Our target was a predicted ester cyclase from Propionibacteriales, possibly one domain of a longer protein. Every complex I describe is a predicted structure, and the verdicts on binding were computed from those predicted interfaces; nothing was measured in a laboratory.

The target's sequence: MSSLIERALALWGRPSPPDVALEAFRAVYADPVLVNGAPTALVVLVERAQMMQAAFEGLRHTVHEQVEAPGRLAFAFRLSGRLVGPLATPLGELAPTGEQVEVAGMDIFVVEEGRVTAVWALADHLTLLMDVGAVTPLPPSSSPAGAGPGRPAAPSVPHRGP

The binder was a minibinder of 76 residues, and we began from this one: KKLRIFSKEERKKKRKKQMKRVAKIFVPYFKDRFKKRKDKNGNGGINEEEILKKVEKYMEKYFDSSDSDDDFYLFA

Predicted starting complex, target first:
Amino acid sequence: MSSLIERALALWGRPSPPDVALEAFRAVYADPVLVNGAPTALVVLVERAQMMQAAFEGLRHTVHEQVEAPGRLAFAFRLSGRLVGPLATPLGELAPTGEQVEVAGMDIFVVEEGRVTAVWALADHLTLLMDVGAVTPLPPSSSPAGAGPGRPAAPSVPHRGP
Amino acid sequence: KKLRIFSKEERKKKRKKQMKRVAKIFVPYFKDRFKKRKDKNGNGGINEEEILKKVEKYMEKYFDSSDSDDDFYLFA
């Protein structure tokens, strides 16, 4: 695993006093850093790391795949831990459930002069929210009682490979 | 309910609260830097409220250029 990926994940996974964390972030990231196209101050990333560290007990990142190219690092990972604090998601704030969870994510780092200048990050919040019972897919339409429905729409069969 | 969905107004309020929380976290860091500069002049006269305003103004520049709430759900 790239030492830059290891150092970045350590910042997100290990609590530090805010001033120590900020200096450690500055050694890994530009200030500001582009996050999904938006310039973001590193003090904001430090606070988000603290919120994530508080949301999970036993927080751990596991890198499954990485790709390296000039000026780019891409990696696929899973975050695991027990959800013991509130967690922001794209659909809203998730209350702690006390459950052990796992969230898949993928990042692309844009690297200049040994620092991350941009991050493209996506995580599978939908699976997280379904796993903890916070959301449920709508059920398929049932036929009206006593009427013969037309045939149901053919489902598409999604392939979800490991 | 396990998931609290926020209106646009609630998201703005939550973001403002987040900015104040971040500023408070870093007050000691900025006080220490400012004190070191002021100790040559024998006075560390900036108060916590002034530091909070400076940090919030800096952060507004980088929150206002953000297009969405995407910043709330990074994992790495």

In the model, the starting design touched the target in three regions. Its N-terminal loop ran alongside the target's loop around E93, with backbone hydrogen bonds from K2 to A95 and from R4 to E93. Its first helix carried most of the charge: K14 paired with the target's E93 and R21 with E47, while V22, I25 and F26 lay against nonpolar residues, V43 among them. From the second helix, Y58 and Y62 reached A41. The C-terminal tail went into a greasy pocket, where F75 met M52, F77, L79 and V103, and A76, the last residue, touched the target's F75 and F77.

The first design carried the mutations R4H and K14N, both near the target's E93. R4 met that residue through its backbone, and K14 formed a salt bridge with it. The pair was predicted to be tolerated, with no real change, so the starting design remained the current lead. H4 kept the backbone hydrogen bond, while N14 had no steady contact. Position 4 probably tolerated the swap because its contact did not depend on the side chain.

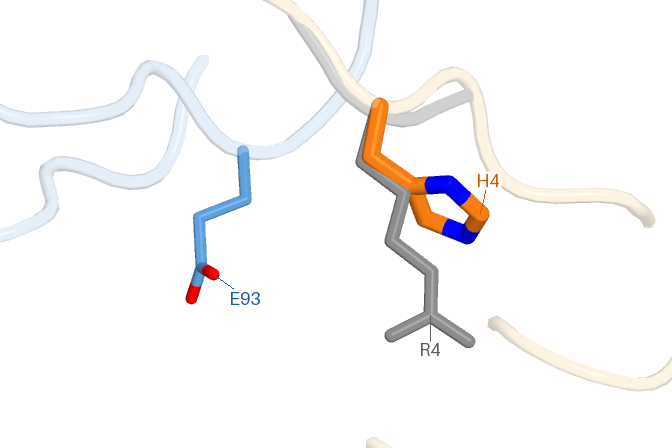
Close-up of R4H, with the old side chain in gray, the new one in orange and the target's E93 in blue. Here and below, any dashes link polar atoms that lie close in one sampled model; the text counts only contacts that most of the models share.

The second design combined Y62I, on the second helix, with F72D, in the tail. Y62 had lain against the target's P32, P39 and A41, and F72 had only grazed R48 and A88. Together they were predicted to be advantageous, and both were carried forward in a new current lead. I62 kept only A41, but D72 formed a salt bridge with the target's R48. That attraction of opposite charges may have helped, though the two mutations were never separated.

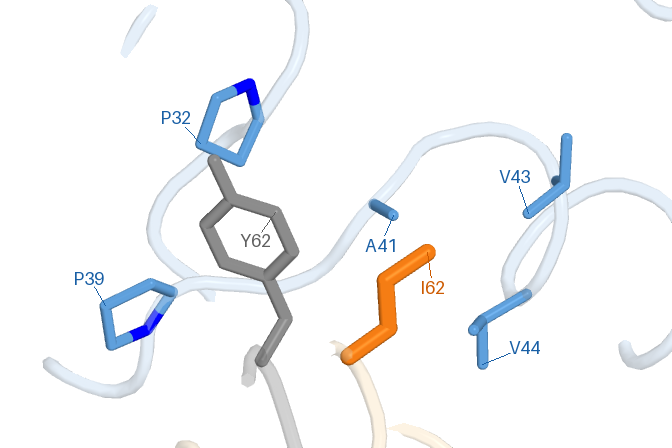
Close-up of Y62I, with the target's P32, P39, A41, V43 and V44 drawn.

Next came M19F and D72F. M19, on the first helix, had no steady contact with the target; D72 held the salt bridge to R48. This design was expected to reduce affinity, and the current lead stayed. F19 still touched nothing steadily, while F72 lay against the target's V35, L45 and R48. The extra nonpolar contact may not have made up for the lost charge pair.

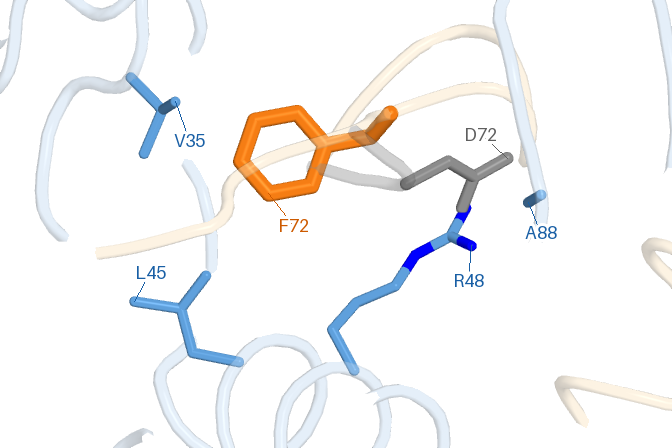
Close-up of D72F, with the target's V35, L45, R48 and A88 drawn.

The fourth design paired F26Y with A76I. F26 sat in a nonpolar patch made by the target's P18, L22, V43 and V46, and A76 touched the target's F75 and F77. The combination was predicted to be damaging, and it was set aside. Y26 kept P18, L22 and V43, lost V46, and gained a side-chain hydrogen bond to the backbone of P18. I76 touched only F77. The added polar group at position 26 may have suited that greasy patch poorly, but the pair does not settle which mutation mattered.

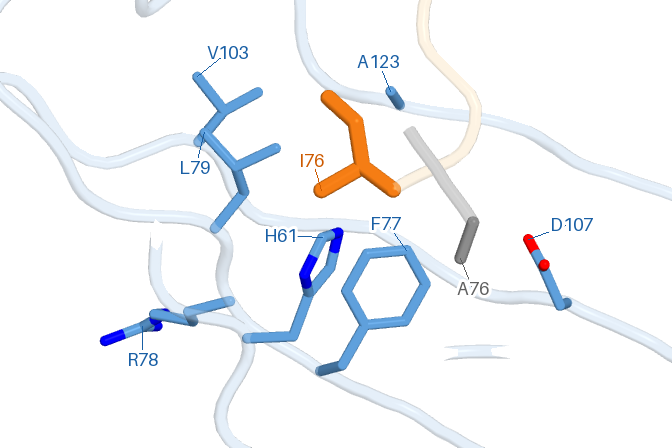
Close-up of A76I, with the target's H61, F77, R78, L79, V103, D107 and A123 drawn.

In the fifth design, R21D and V22K changed two neighbors on the first helix. R21 made a salt bridge with the target's E47, though it also lay near the like-charged R48, and V22 packed against V43 and E47. The predicted damage was large: the model could no longer place the binder reliably, so there were no new contacts to interpret. The current lead stood. One plausible reason is that R21D put a negative charge where the binder had been pairing with a negative E47.

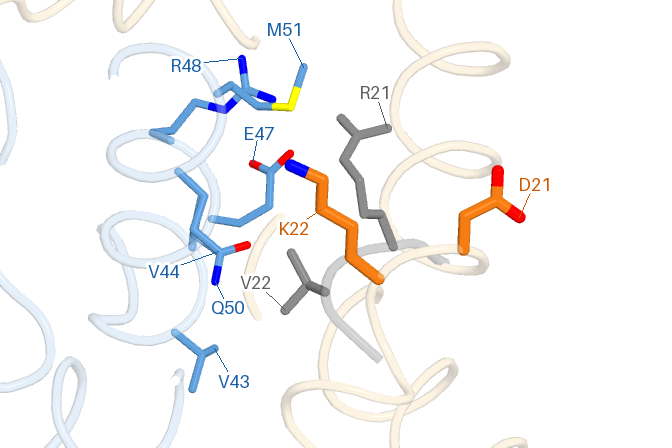
Close-up of V22K and R21D, with the variant laid onto the earlier design's pose and the target's V43, V44, E47, R48, Q50 and M51 drawn.

The sixth design had Q18K and A76I. Q18, on the first helix, hydrogen-bonded to the target's E47 and lay against R48. A76 again began with the target's F75 and F77. This pair was expected to enhance affinity, and both mutations entered the new current lead. K18 made only light contact with V44 and E47, whereas I76 now reached A8, L9, W12, H61, F75 and F77. The larger nonpolar side chain probably filled more of the pocket, though Q18K may have contributed too. The same A76I had sat in the damaging fourth design, so its benefit seemed to depend on its company.

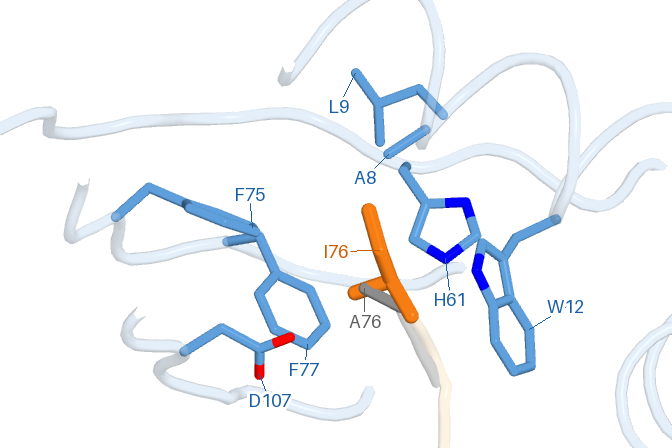
Close-up of A76I, with the target's A8, L9, W12, H61, F75, F77 and D107 drawn.

Then K18N was combined with F26G. K18 had its light touch on V44 and E47, and F26 still covered P18, L22, V43 and V46. The design was predicted to be severely damaging, with the binder no longer placed with any confidence, and neither mutation was kept. Glycine has no side chain to cover that nonpolar patch, which may explain much of the loss, although K18N was changed at the same time.

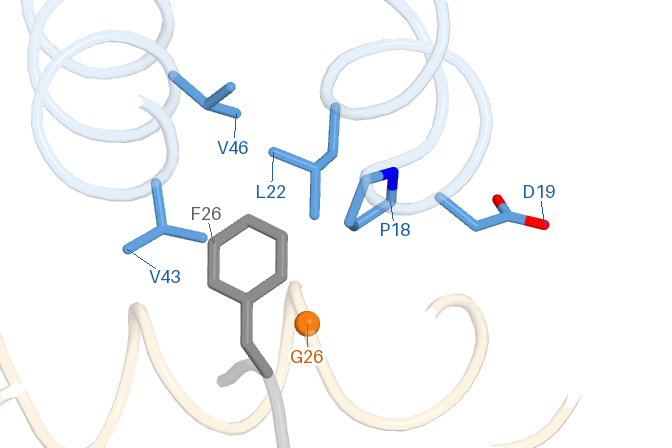
Close-up of F26G, with the target's P18, D19, L22, V43 and V46 drawn.

The eighth design put two aromatic residues into the tail, L74W and I76F. L74 packed on the target's W12 and V35 and made a backbone hydrogen bond to R48; I76 had its broad set of contacts in the pocket. A large drop in affinity was predicted, and the current lead was unchanged. W74 kept the backbone bond but moved to A121 and L122. F76 kept L9, W12, H61 and F77, lost A8 and F75, and came up against D107. The bulkier rings may have fitted this part of the target poorly.

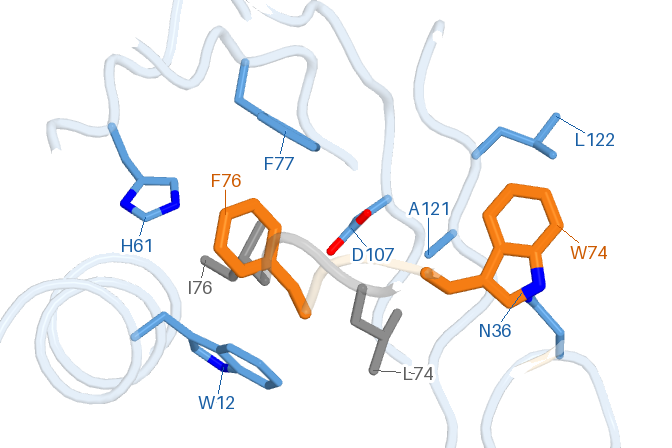
Close-up of I76F and L74W, with the target's W12, N36, H61, F77, D107, A121 and L122 drawn.

I62M and I76W made up the ninth design. In the current lead, I62 touched the target's P32, P39, T40 and A41, and I76 still filled its pocket. Again the combination was predicted to be far more damaging than tolerable, and it was dropped. M62 held on to A41 alone. W76 actually found plenty of partners: W12, M52, F77, L79, V103 and A123. Those contacts do not explain the verdict, although a salt bridge from the binder's R33 to the target's E23 disappeared as well.

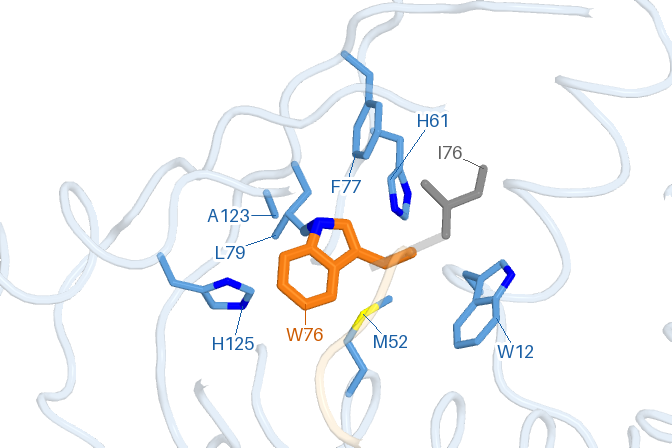
Close-up of I76W, with the target's W12, M52, H61, F77, L79, A123 and H125 drawn.

The tenth design returned to the first helix with F26L and K36R. F26 covered P18, L22, V43 and V46, while K36 had no steady contact. The model expected this pair to enhance affinity, so L26 and R36 joined the current lead. L26 itself touched only V43, and R36 nothing steadily. Nearby, though, K18 now lay against E47, R21 against M51 and I25 against V43. The smaller side chain may have let the helix settle differently, but the contacts alone do not prove it.

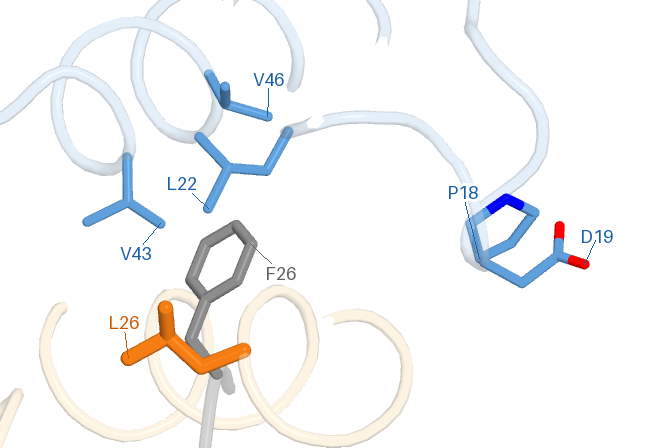
Close-up of F26L, with the target's P18, D19, L22, V43 and V46 drawn.

D32K and Y73E followed. D32, on the first helix, had no steady contact, and Y73, in the tail, lay against the target's A88, T89, P90 and H125. The result was predicted to be neutral, and the current lead did not change. K32 formed a salt bridge with E23; E73 kept only P90 and hydrogen-bonded to N36. The new charge pair may have offset the lost aromatic packing.

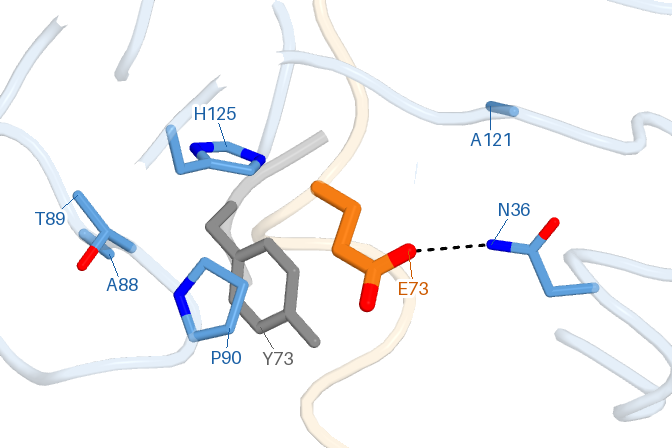
Close-up of Y73E, with the target's N36, A88, T89, P90, A121 and H125 drawn.

The twelfth design carried Y29H and I76L. Y29 packed on the target's L22 and R26 and hydrogen-bonded to R26, while I76 touched A8, L9, W12, F75 and F77. These changes were predicted to be tolerated, leaving the current lead in place. H29 kept L22 and the bond to R26. L76 gave up A8, gained H61 and held the rest. Leucine is close to isoleucine in size and just as nonpolar, which fits the small effect.

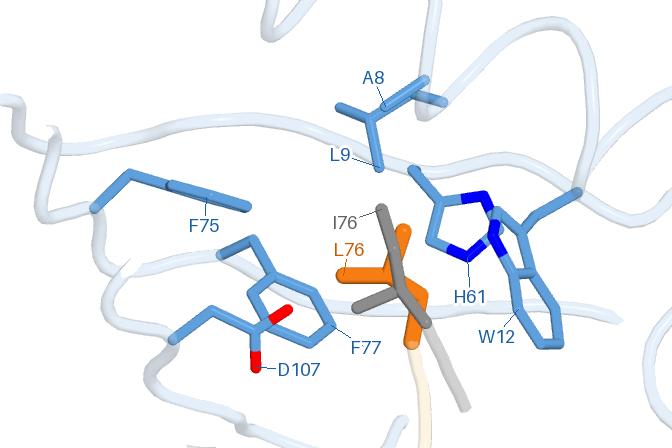
Close-up of I76L, with the target's A8, L9, W12, H61, F75, F77 and D107 drawn.

L26K and I76M came next. L26 rested on the target's V43, and I76 had its five pocket neighbors. A severe loss of affinity was predicted, and the lead was kept. K26 still lay on V43, but M76 touched only F77. A charged side chain against a nonpolar valine is a likely burden, and the thinner pocket contact may have added to it.

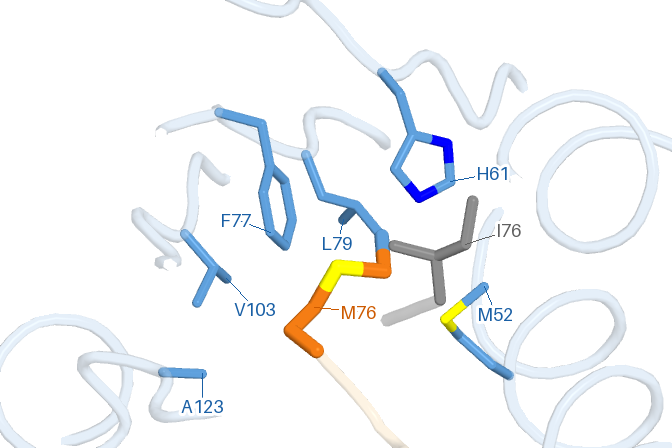
Close-up of I76M, with the old binder laid onto the new pose and the target's M52, H61, F77, L79, V103 and A123 drawn.

The fourteenth design joined F6N to I76M. F6, in the N-terminal loop, packed on the target's E93; I76 was as before. The pair was expected to reduce affinity, plainly though not drastically, and was not adopted. N6 had no steady contact, while M76 kept L9, W12, F75 and F77 and lost A8. The small polar asparagine may simply have been too short to replace F6's contact.

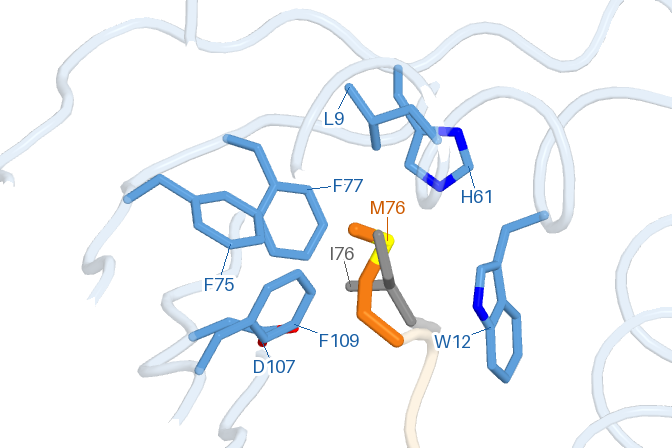
Close-up of I76M, with the target's L9, W12, H61, F75, F77, D107 and F109 drawn.

R4H appeared again, this time with L74N. R4 still had its backbone hydrogen bond to E93, and L74 packed on V35. The model judged the design about equal to the current lead, which stayed. H4 preserved the backbone bond, and N74 exchanged the valine contact for a hydrogen bond to R48. That polar contact may have paid for the lost nonpolar one.

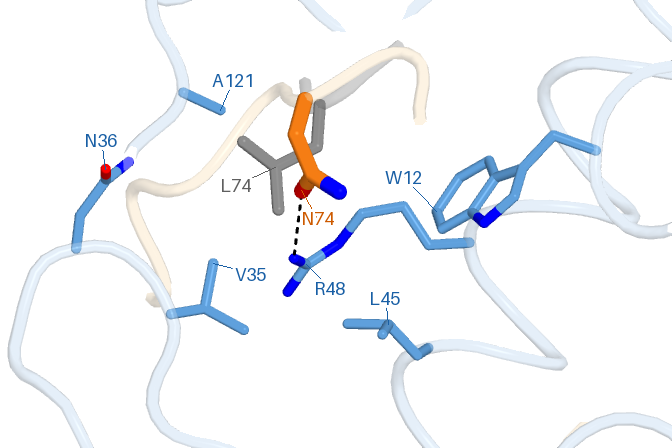
Close-up of L74N, with the target's W12, V35, N36, L45, R48 and A121 drawn.

The sixteenth design had R4K and Y73W. R4 made the same backbone bond, and Y73 lay against A88, T89, P90 and H125. Once more the change was predicted to be tolerated, and the lead held. K4 kept the bond to E93. W73 kept all four neighbors and added a backbone hydrogen bond to H125. One aromatic ring probably stood in well for another.

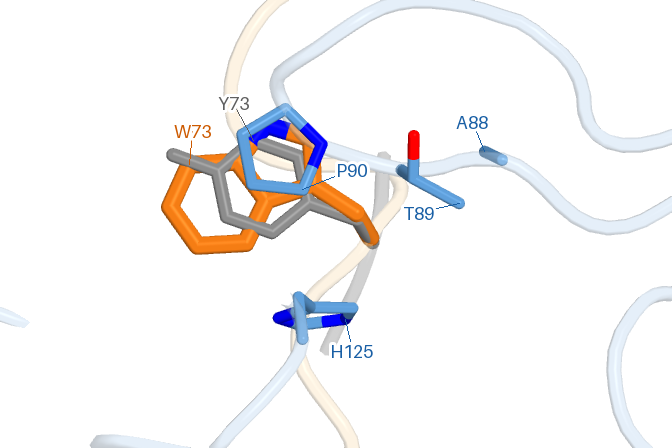
Close-up of Y73W, with the target's A88, T89, P90 and H125 drawn.

With D71T and F75H, the tail changed at two more places. D71 barely met the target's R48. F75 packed on M52, L79, L87, V103, A123 and H125, and its backbone bonded to H61. The pair was predicted to make little difference, so the current lead was retained. T71 hydrogen-bonded to R48 through both backbone and side chain, but H75 touched only V35. The new bonds to R48 may have balanced the lost packing; the contacts do not settle it.

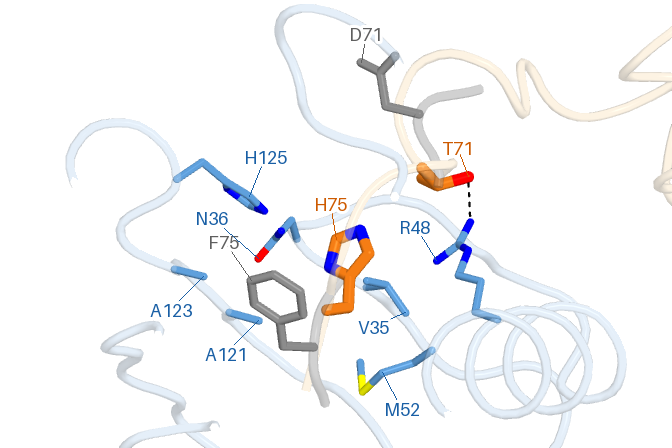
Close-up of F75H and D71T, with the target's V35, N36, R48, M52, A121, A123 and H125 drawn.

That left the tenth design as the overall best, carrying Q18K, F26L, K36R, Y62I, F72D and A76I relative to the start. Its predicted affinity was far better than the starting design's, in a confidently modelled pose: KKLRIFSKEERKKKRKKKMKRVAKILVPYFKDRFKRRKDKNGNGGINEEEILKKVEKYMEKIFDSSDSDDDDYLFI

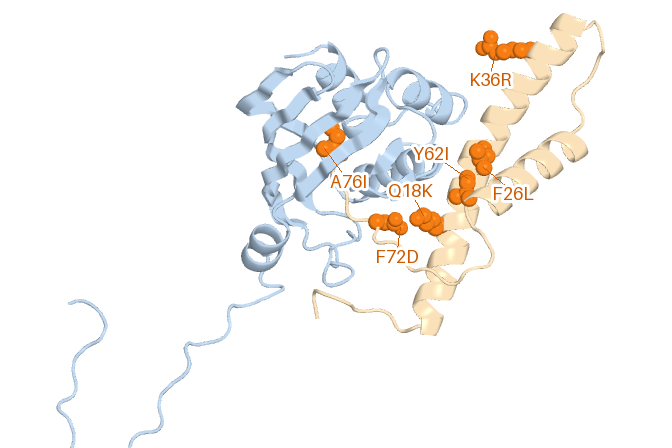
The whole final complex, with the target in pale blue, the binder in pale orange and the side chains that differ from the start as orange spheres.

So what do the predictions favor against this target? At position 76, fill the pocket of A8, L9, W12, F75 and F77 with a branched aliphatic residue: isoleucine served best and leucine was tolerated, while designs with phenylalanine, tryptophan or methionine all fared worse, always alongside a second mutation. At position 26, facing V43, choose a nonpolar side chain, with leucine in the best design; those with tyrosine, glycine or lysine there lost ground. Keep R21 and V22 together, since a positive charge beside E47 and a small nonpolar residue on V43 fit their surroundings, and the double change was severely damaging. Lysine at 18 also suits E47.

In the tail, aspartate at 72 looked better than phenylalanine in both paired comparisons. Its salt bridge to R48 was absent from the final pose, however, where it lay near E47, so the reason remains open. Position 73 accepted tyrosine, tryptophan and even glutamate. Position 74 tolerated asparagine, but tryptophan there came with a large loss. F75 packs widely, yet histidine was tolerated alongside D71T. Isoleucine at 62 is favored over tyrosine, with methionine doubtful.

Along the N-terminal loop, preserve the backbone pairing with E93 and A95; the side chain at 4 matters little, and F6 is worth keeping. Above all, avoid negative charge facing E47, and avoid polar or charged groups against V43.